An arginine flanked by a proline and a leucine stands out from a loop of XisI, a protein from Cyanobacteriota and our target. Nearby lie a hydrophobic patch and several glutamates.

The target's sequence is: MDNTLRYADILTQVLRKESSLQPRLQKLKISPVCDKESGQFLIIMTGWEKENWTNTILFHARLLDGKIVIEDDNFEEGLIPVLIQAGIPPEDIINGLILESD

The starting minibinder, 80 residues long, is: DKEIYRYIRENPEVRRQIRDFADSEGDSREGVREFIRRVFGEGENKELLKDIYQDYLRYMPLRNVDHFKELLRYILRKAQ

Co-folded model of the target and the binder:
């Protein structure tokens, strides 16, 4: 079964919702980057730390062959449980940090 | 004016504890959690923990102890 479009929609909704809860004290912002054509789904953190502009990846997932491959997840409690609760079966979520073989 | 700034401004002991932690050498992520619980978690205003959560605790894998100390220095300056 091909769930690519549905998973792309779920990823987009989750990342937008998680990015609506912003830092309140520091000059930091988190922003979703959701690109269905490339299958790339990110949340980036940008802002001023002391006197330096910084940016980093807070979350990164790829949609690949009907699976969601988690490349980076720096949320304290993680977004995998959120994705599962949003309707993605756990077997379709792959931790990309530990999977490198055919 | 955010509640965390008023809290710090009105509580000299809280300001002292924040300054001492920010100036301390070496601590752990567990030490940071304990500090947050002790200093921001026992107030009557739930907004204190919400602020610390949205700026730091939510992203702890990406933030280290030095980031927390810089946050503390920042809020001390803003509270003046």
């Amino acid at each position: 079964m091909d769930n690519t479009l549905r998973y792309a929609d779920i990823l987009t909704q989750v990342l937008r919702k998680e990015s609506s809860l912003q830092p309140r004290l520091q000059k930091l912002k988190i922003s979703p980057v959701c690109d269905k054509e490339s299958g790339q789904f990110l949340i980036i953190m940008t802002g001023w730390e002391k006197e330096n502009w910084t940016n980093t990846i807070l979350f990164h997932a790829r949609l690949l062959d009907g699976k969601i491959v988690i490349e980076d997840d720096n949320f304290e409690e993680g977004l995998i449980p959120v994705l599962i609760q949003a309707g993605i079966p756990p077997e379709d979520i792959i931790n990309g940090l530990i999977l490198e073989s055919d | 004016d955010k509640e965390i700034y008023r809290y710090i401004r009105e509580n000299p002991e809280v300001r002292r504890q924040i300054r001492d932690f920010a100036d301390s050498e070496g601590d752990s992520r567990e030490g940071v959690r304990e500090f947050i619980r002790r200093v921001f978690g026992e107030g009557e205003n739930k907004e204190l923990l919400k602020d610390i959560y949205q700026d730091y605790l939510r992203y702890m894998p990406l933030r280290n102890v030095d980031h927390f100390k810089e946050l503390l220095r920042y809020i001390l300056r803003k509270a003046q």

All structures and binding changes described here are computational predictions rather than observations.

That arginine is the target's Arg24, which forms salt bridges with the binder's Glu47 and Asp51. Both belong to helix 4, as do Asp55, which hydrogen-bonds to the target loop's backbone, and Tyr59, which rests on the patch. Each step mutates the parent sequence, meaning the best binder so far.

## Step 1: Arg63 and Tyr74

What happens with Arg63→Asn and Tyr74→Asp? The pair is strongly disfavored by the calculation. Arg63, in a binder loop, forms a salt bridge with target Glu49, while Tyr74 in helix 5 lies against target Leu25 and Gln26. The variant cannot be placed reliably, so the loss of these interactions is only a plausible cause. The parent sequence stays.

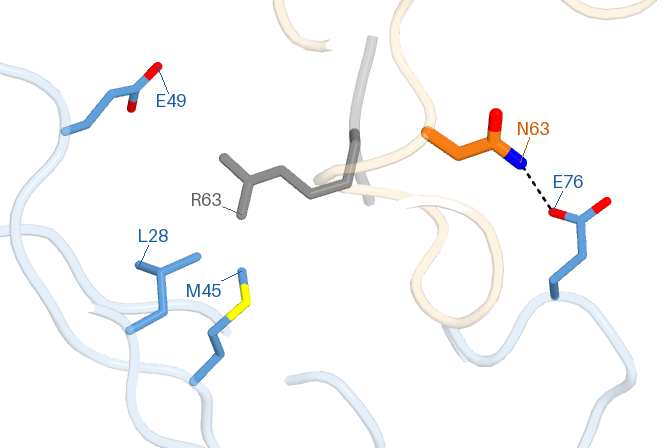
Arg63→Asn, with the old side chain gray, the new one orange, and target Leu28, Met45, Glu49 and Glu76 blue. Here and below, any dashes link polar atoms that lie close in one sampled model; a bond that most other predictions lack is treated as absent in the text.

## Step 2: Met60 and Leu71

How do Met60→Ile and Leu71→Glu fare? They are predicted to weaken binding greatly. Met60 in helix 4 only grazes the target, whereas Leu71 in helix 5 meets target Leu25 and Gln26. A charge beside that leucine may be costly, but no dependable complex emerges to show it.

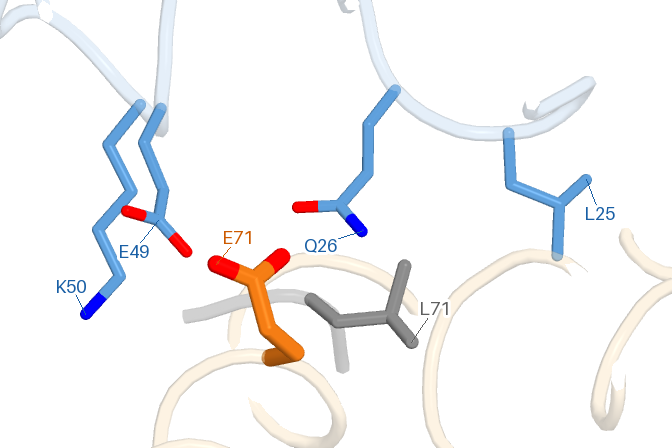
Leu71→Glu with target Leu25, Gln26, Glu49 and Lys50.

## Step 3: Gln54 and Ile75

What do two aromatic rings, Gln54→Phe and Ile75→Trp, bring? This variant is expected to be a much weaker binder. In helix 4, Phe54 still meets target Leu21 but loses the glutamine's contacts with target Arg24 and the Gln22 backbone. Trp75 in helix 5 leans on target Leu25. Other contacts shift too, suggesting that the added bulk moves the binder.

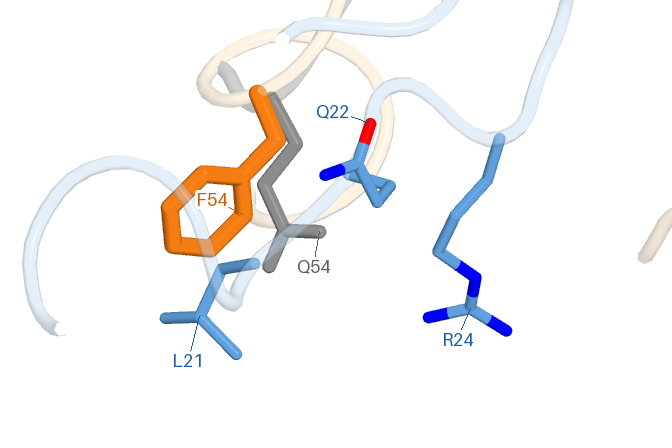
Gln54→Phe with target Leu21, Gln22 and Arg24.

## Step 4: Gln54 and Tyr74

What follows from Gln54→Leu and Tyr74→His? The pair is predicted to strengthen binding, and both mutations enter the parent sequence. Leu54 gives up the hydrogen bond to target Gln22 but stays against Leu21 and Arg24, whose hydrocarbon portions may suit it. His74 keeps the tyrosine's hydrogen bond to the target's Leu25 backbone, with less surrounding contact. Neither mutation can be credited alone.

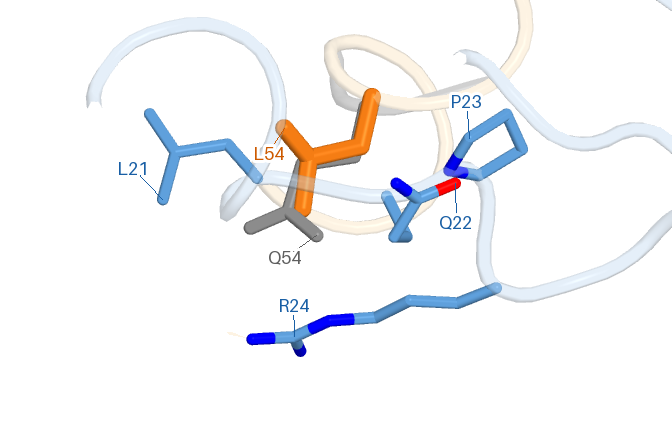
Gln54→Leu with target Leu21, Gln22, Pro23 and Arg24.

## Step 5: Tyr59 and Arg63

How does this parent sequence respond to Tyr59→Arg and Arg63→His? Binding is predicted to weaken sharply. Tyr59 sits among target Ile30, Met45, Leu58 and Phe75, probably a poor home for a charge. Histidine, shorter than arginine and mostly neutral, is unlikely to preserve the bridge to target Glu49. The variant's own contacts remain uncertain.

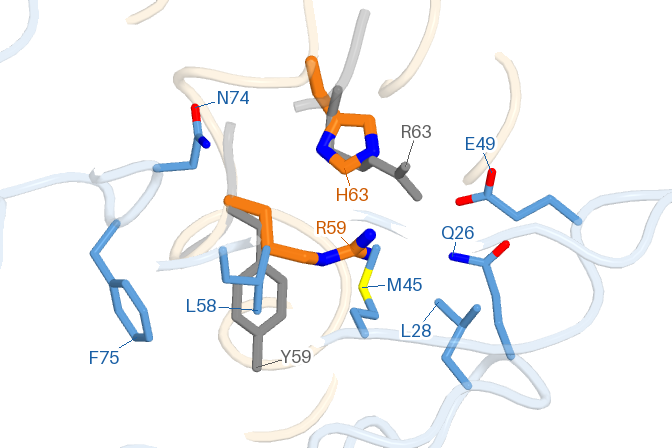
Tyr59→Arg and Arg63→His amid target residues including Met45, Glu49, Leu58 and Phe75.

## Step 6: Lys2 and His74

What about two acids, Lys2→Glu and His74→Asp? The calculation heavily disfavors them. Near the binder's N-terminus, position 2 loses touch with target Arg24. Asp74 trades the hydrogen bond to target Leu25 for a salt bridge with target Lys50. Binder Glu47 and Leu54 also let go of Arg24, so the new bridge apparently cannot offset a looser hold on the loop.

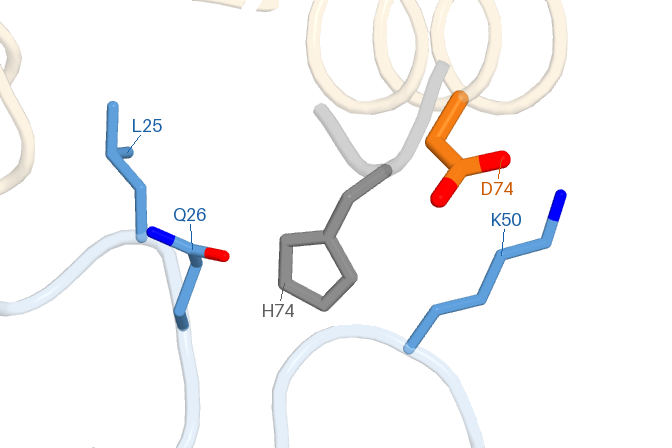
His74→Asp with target Leu25, Gln26 and Lys50.

## Step 7: Arg58 and Leu62

Where do Arg58→His and Leu62→Ser, both in helix 4, lead? The result is expected to be a far weaker binder, with no trustworthy placement. Arg58 forms a salt bridge with target Glu18 and hydrogen-bonds to the backbones of Glu18 and Leu21, a reach histidine probably lacks. Serine also removes the hydrophobic side chain that meets target Leu58 and Asn74.

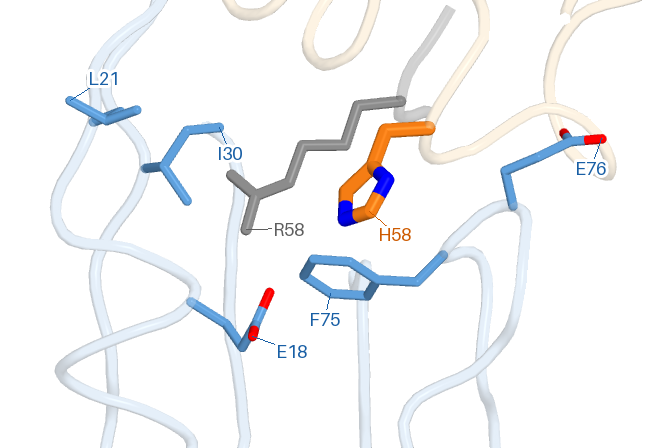
Arg58→His with target Glu18, Leu21, Ile30, Phe75 and Glu76.

## Step 8: Leu54 and Leu62

What is the effect of Leu54→Gln with Leu62→Ala? Predicted binding is about the same, and the parent sequence is retained. Gln54 recovers its hydrogen bond to the target's Gln22 backbone, while Ala62 keeps target Asn74 but loses Leu58. Binder Tyr59 adds a hydrogen bond to the target's Leu21 backbone, so gains and losses may cancel.

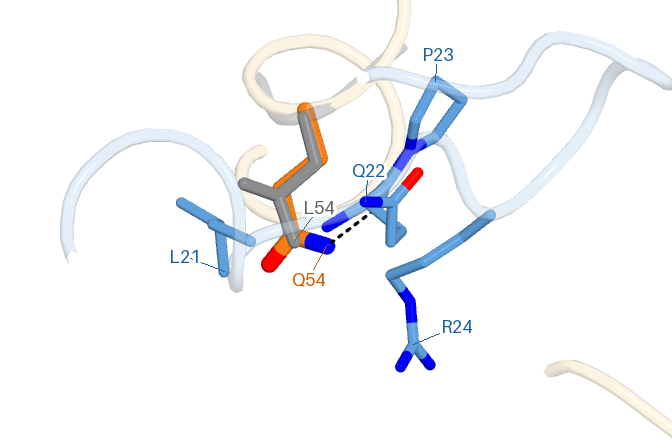
Leu54→Gln with target Leu21, Gln22, Pro23 and Arg24.

## Step 9: Leu54 and Leu62 again

And Leu54→Met with Leu62→Ser? The calculation shows no clear preference, so neither is kept. Met54 lies along target Leu21, Gln22 and Arg24, and Ser62 touches only target Asn74. Because serine is tolerated here, Arg58→His becomes the likelier cause of the drop in step 7.

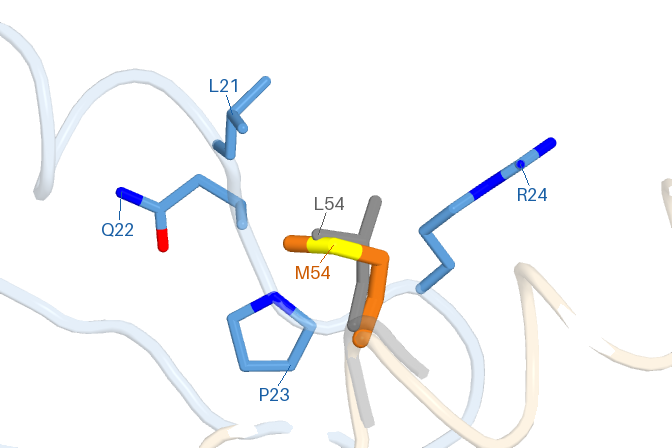
Leu54→Met with target Leu21, Gln22, Pro23 and Arg24.

## Step 10: Glu25 and Arg63

How do the loop mutations Glu25→Gly and Arg63→Asn turn out? They are predicted to weaken binding substantially. Binder position 25 makes no lasting target contact either way, although glycine could loosen its loop. Asn63 exchanges the salt bridge with target Glu49 for a hydrogen bond to Glu76, and binder Pro61 slips off target Phe75 and Glu76. The bridge may help hold this end of helix 4 in position.

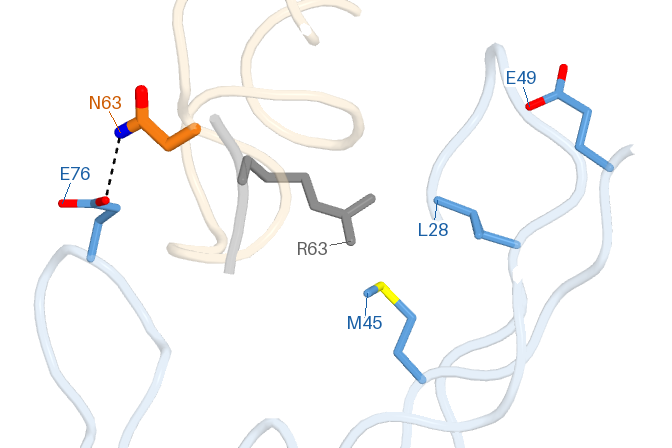
Arg63→Asn with target Leu28, Met45, Glu49 and Glu76.

## Step 11: Arg58 and Leu62 again

What comes of Arg58→Met and Leu62→Phe? This pair is strongly disfavored by the calculation. Met58 retains contact with target Phe75 and a backbone hydrogen bond to Glu76, but loses every link to Glu18 and Leu21. Phe62 additionally reaches target Thr56. The missing arginine network seems the likelier explanation, though the ring could contribute.

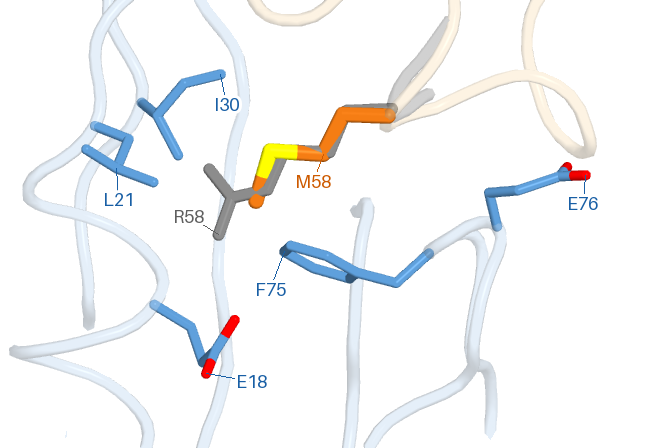
Arg58→Met with target Glu18, Leu21, Ile30, Phe75 and Glu76.

## Step 12: Asp55 and Tyr59

What should we expect from Asp55→Arg and Tyr59→Phe? A much weaker binder is predicted, and its position on the target is unresolved. Asp55 hydrogen-bonds to the backbone of target Arg24, Leu25 and Gln26. A carboxylate suits such a run of backbone amides, whereas arginine would bring positive charge beside Arg24. Phe59 removes only a hydroxyl, making it the lesser suspect.

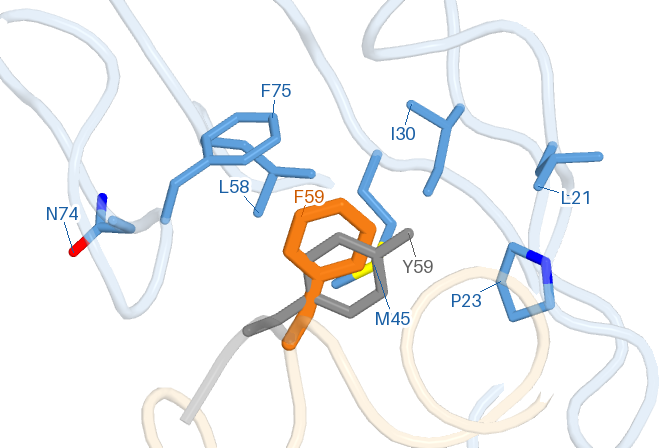
Tyr59→Phe amid target residues including Ile30, Met45, Leu58 and Phe75.

## Step 13: Asp55 and Pro61

How does helix 4 take Asp55→Trp and Pro61→Asn? The calculation disfavors them by a wide margin. Tryptophan cannot accept hydrogen bonds as aspartate does, and asparagine replaces a compact ring nestled against target Asn74, Phe75 and Glu76. Either could be responsible, and the modelled complex is too uncertain to tell.

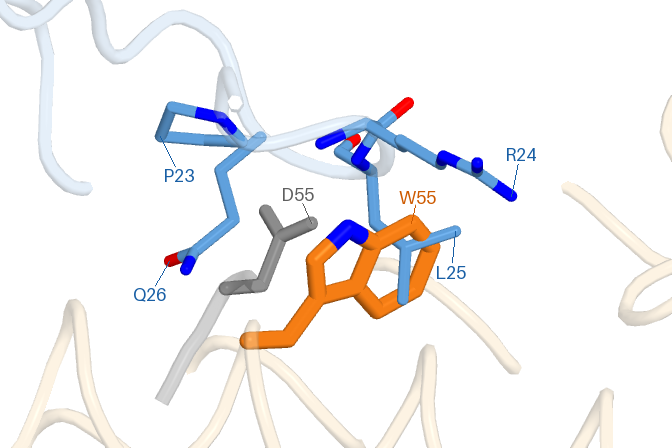
Asp55→Trp, with the variant overlaid on the parent's pose, beside target Pro23, Arg24, Leu25 and Gln26.

## Step 14: Ile4 and Leu71

What do the hydrophobic swaps Ile4→Met and Leu71→Phe do? They are predicted to weaken binding severely. Ile4 in helix 1 and Leu71 in helix 5 both touch target Leu25, so shape may matter here as well as hydrophobicity. With no reliable arrangement for the variant, the contacts cannot settle the reason.

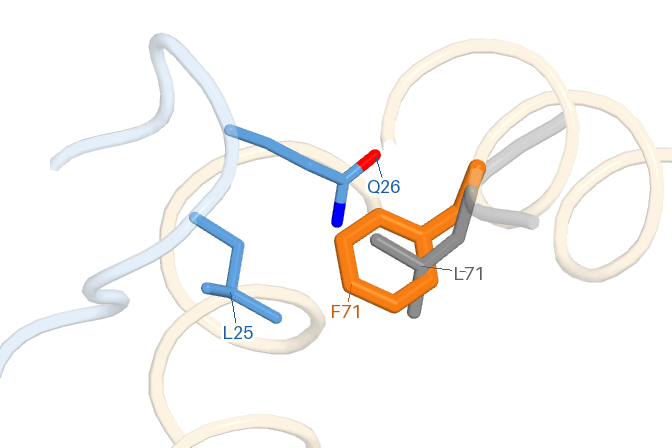
Leu71→Phe, with the variant overlaid on the parent's pose, beside target Leu25 and Gln26.

## Step 15: Lys50 and Tyr59

How do the binder mutations Lys50→Glu and Tyr59→Leu fare? The variant is expected to be a stronger binder and becomes the parent sequence. In helix 4, Lys50 holds a positive charge near target Arg24, and Glu50 turns that encounter into a salt bridge, while binder Glu47 loses its own. Leu59 keeps target Met45 and Leu58 but gives up Ile30 and Phe75, and binder Tyr53 gains a hydrogen bond to target Glu77. Relieved repulsion is a plausible reason, although neither mutation is tested alone.

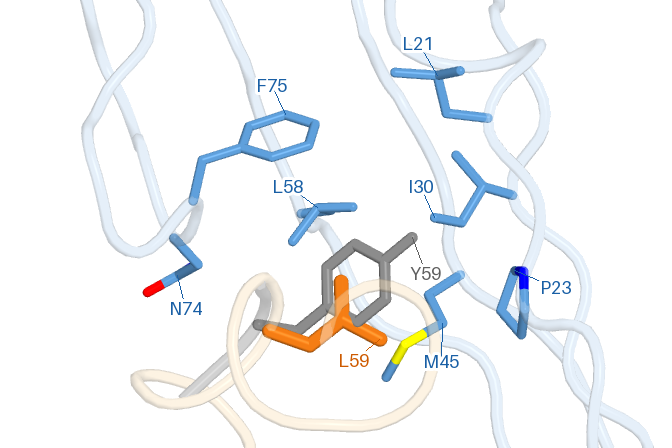
Tyr59→Leu amid target residues including Ile30, Met45, Leu58 and Phe75.

## Step 16: Leu54 and His74

What happens with Leu54→Ser and His74→Glu? The pair is heavily disfavored by the calculation. Ser54 no longer reaches target Leu21 or Arg24, and Glu74 loses the hydrogen bond to the target's Leu25 backbone. Serine is probably too short, and glutamate, unlike tyrosine or histidine, normally has no side-chain hydrogen to donate.

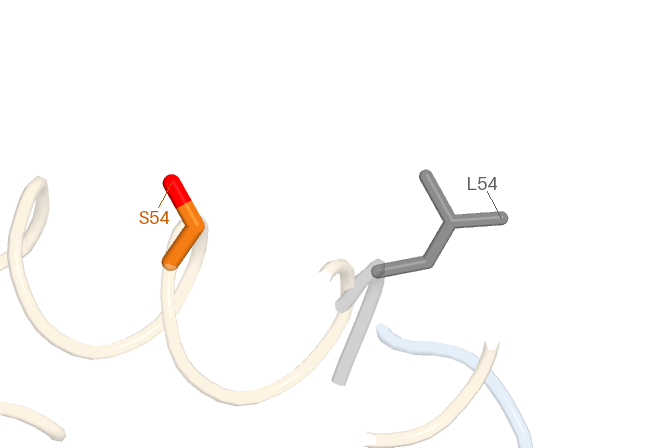
Leu54→Ser, with the old binder overlaid on the new pose and no target residue near enough to draw.

## What the target asks for

The best design comes from step 15 and is expected to be a stronger binder than the start. It carries Lys50→Glu, Gln54→Leu, Tyr59→Leu and Tyr74→His, and its interface is predicted with confidence.

Its sequence is: DKEIYRYIRENPEVRRQIRDFADSEGDSREGVREFIRRVFGEGENKELLEDIYLDYLRLMPLRNVDHFKELLRHILRKAQ

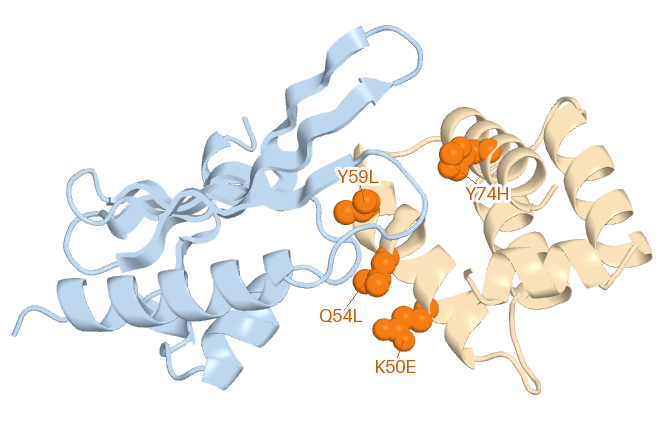
The final complex, with the target pale blue, the binder pale orange and the mutated side chains as orange spheres.

The predictions favor a binder that surrounds the target's Arg24 loop. Acids at binder positions 50 and 51 pair with the arginine, Asp55 holds the loop's backbone, and Ile4, Leu71 and Ile75 gather around target Leu25. Position 74 appears to suit a hydrogen-bond donor such as histidine. Farther along, the binder's Arg58 and Arg63 meet target Glu18 and Glu49, while a hydrophobic residue at 59 and proline at 61 cover the patch and its edge. There is some latitude at 54, where leucine, methionine and glutamine all serve, and at 62, which tolerates small side chains.

Because the mutations come in pairs, the warnings are inferences. The predictions argue against replacing the binder's Asp55, Arg58 or Arg63, putting charges at 59 or 71 or acids at 74, using serine or phenylalanine at 54, and adding large rings at 71 or 75.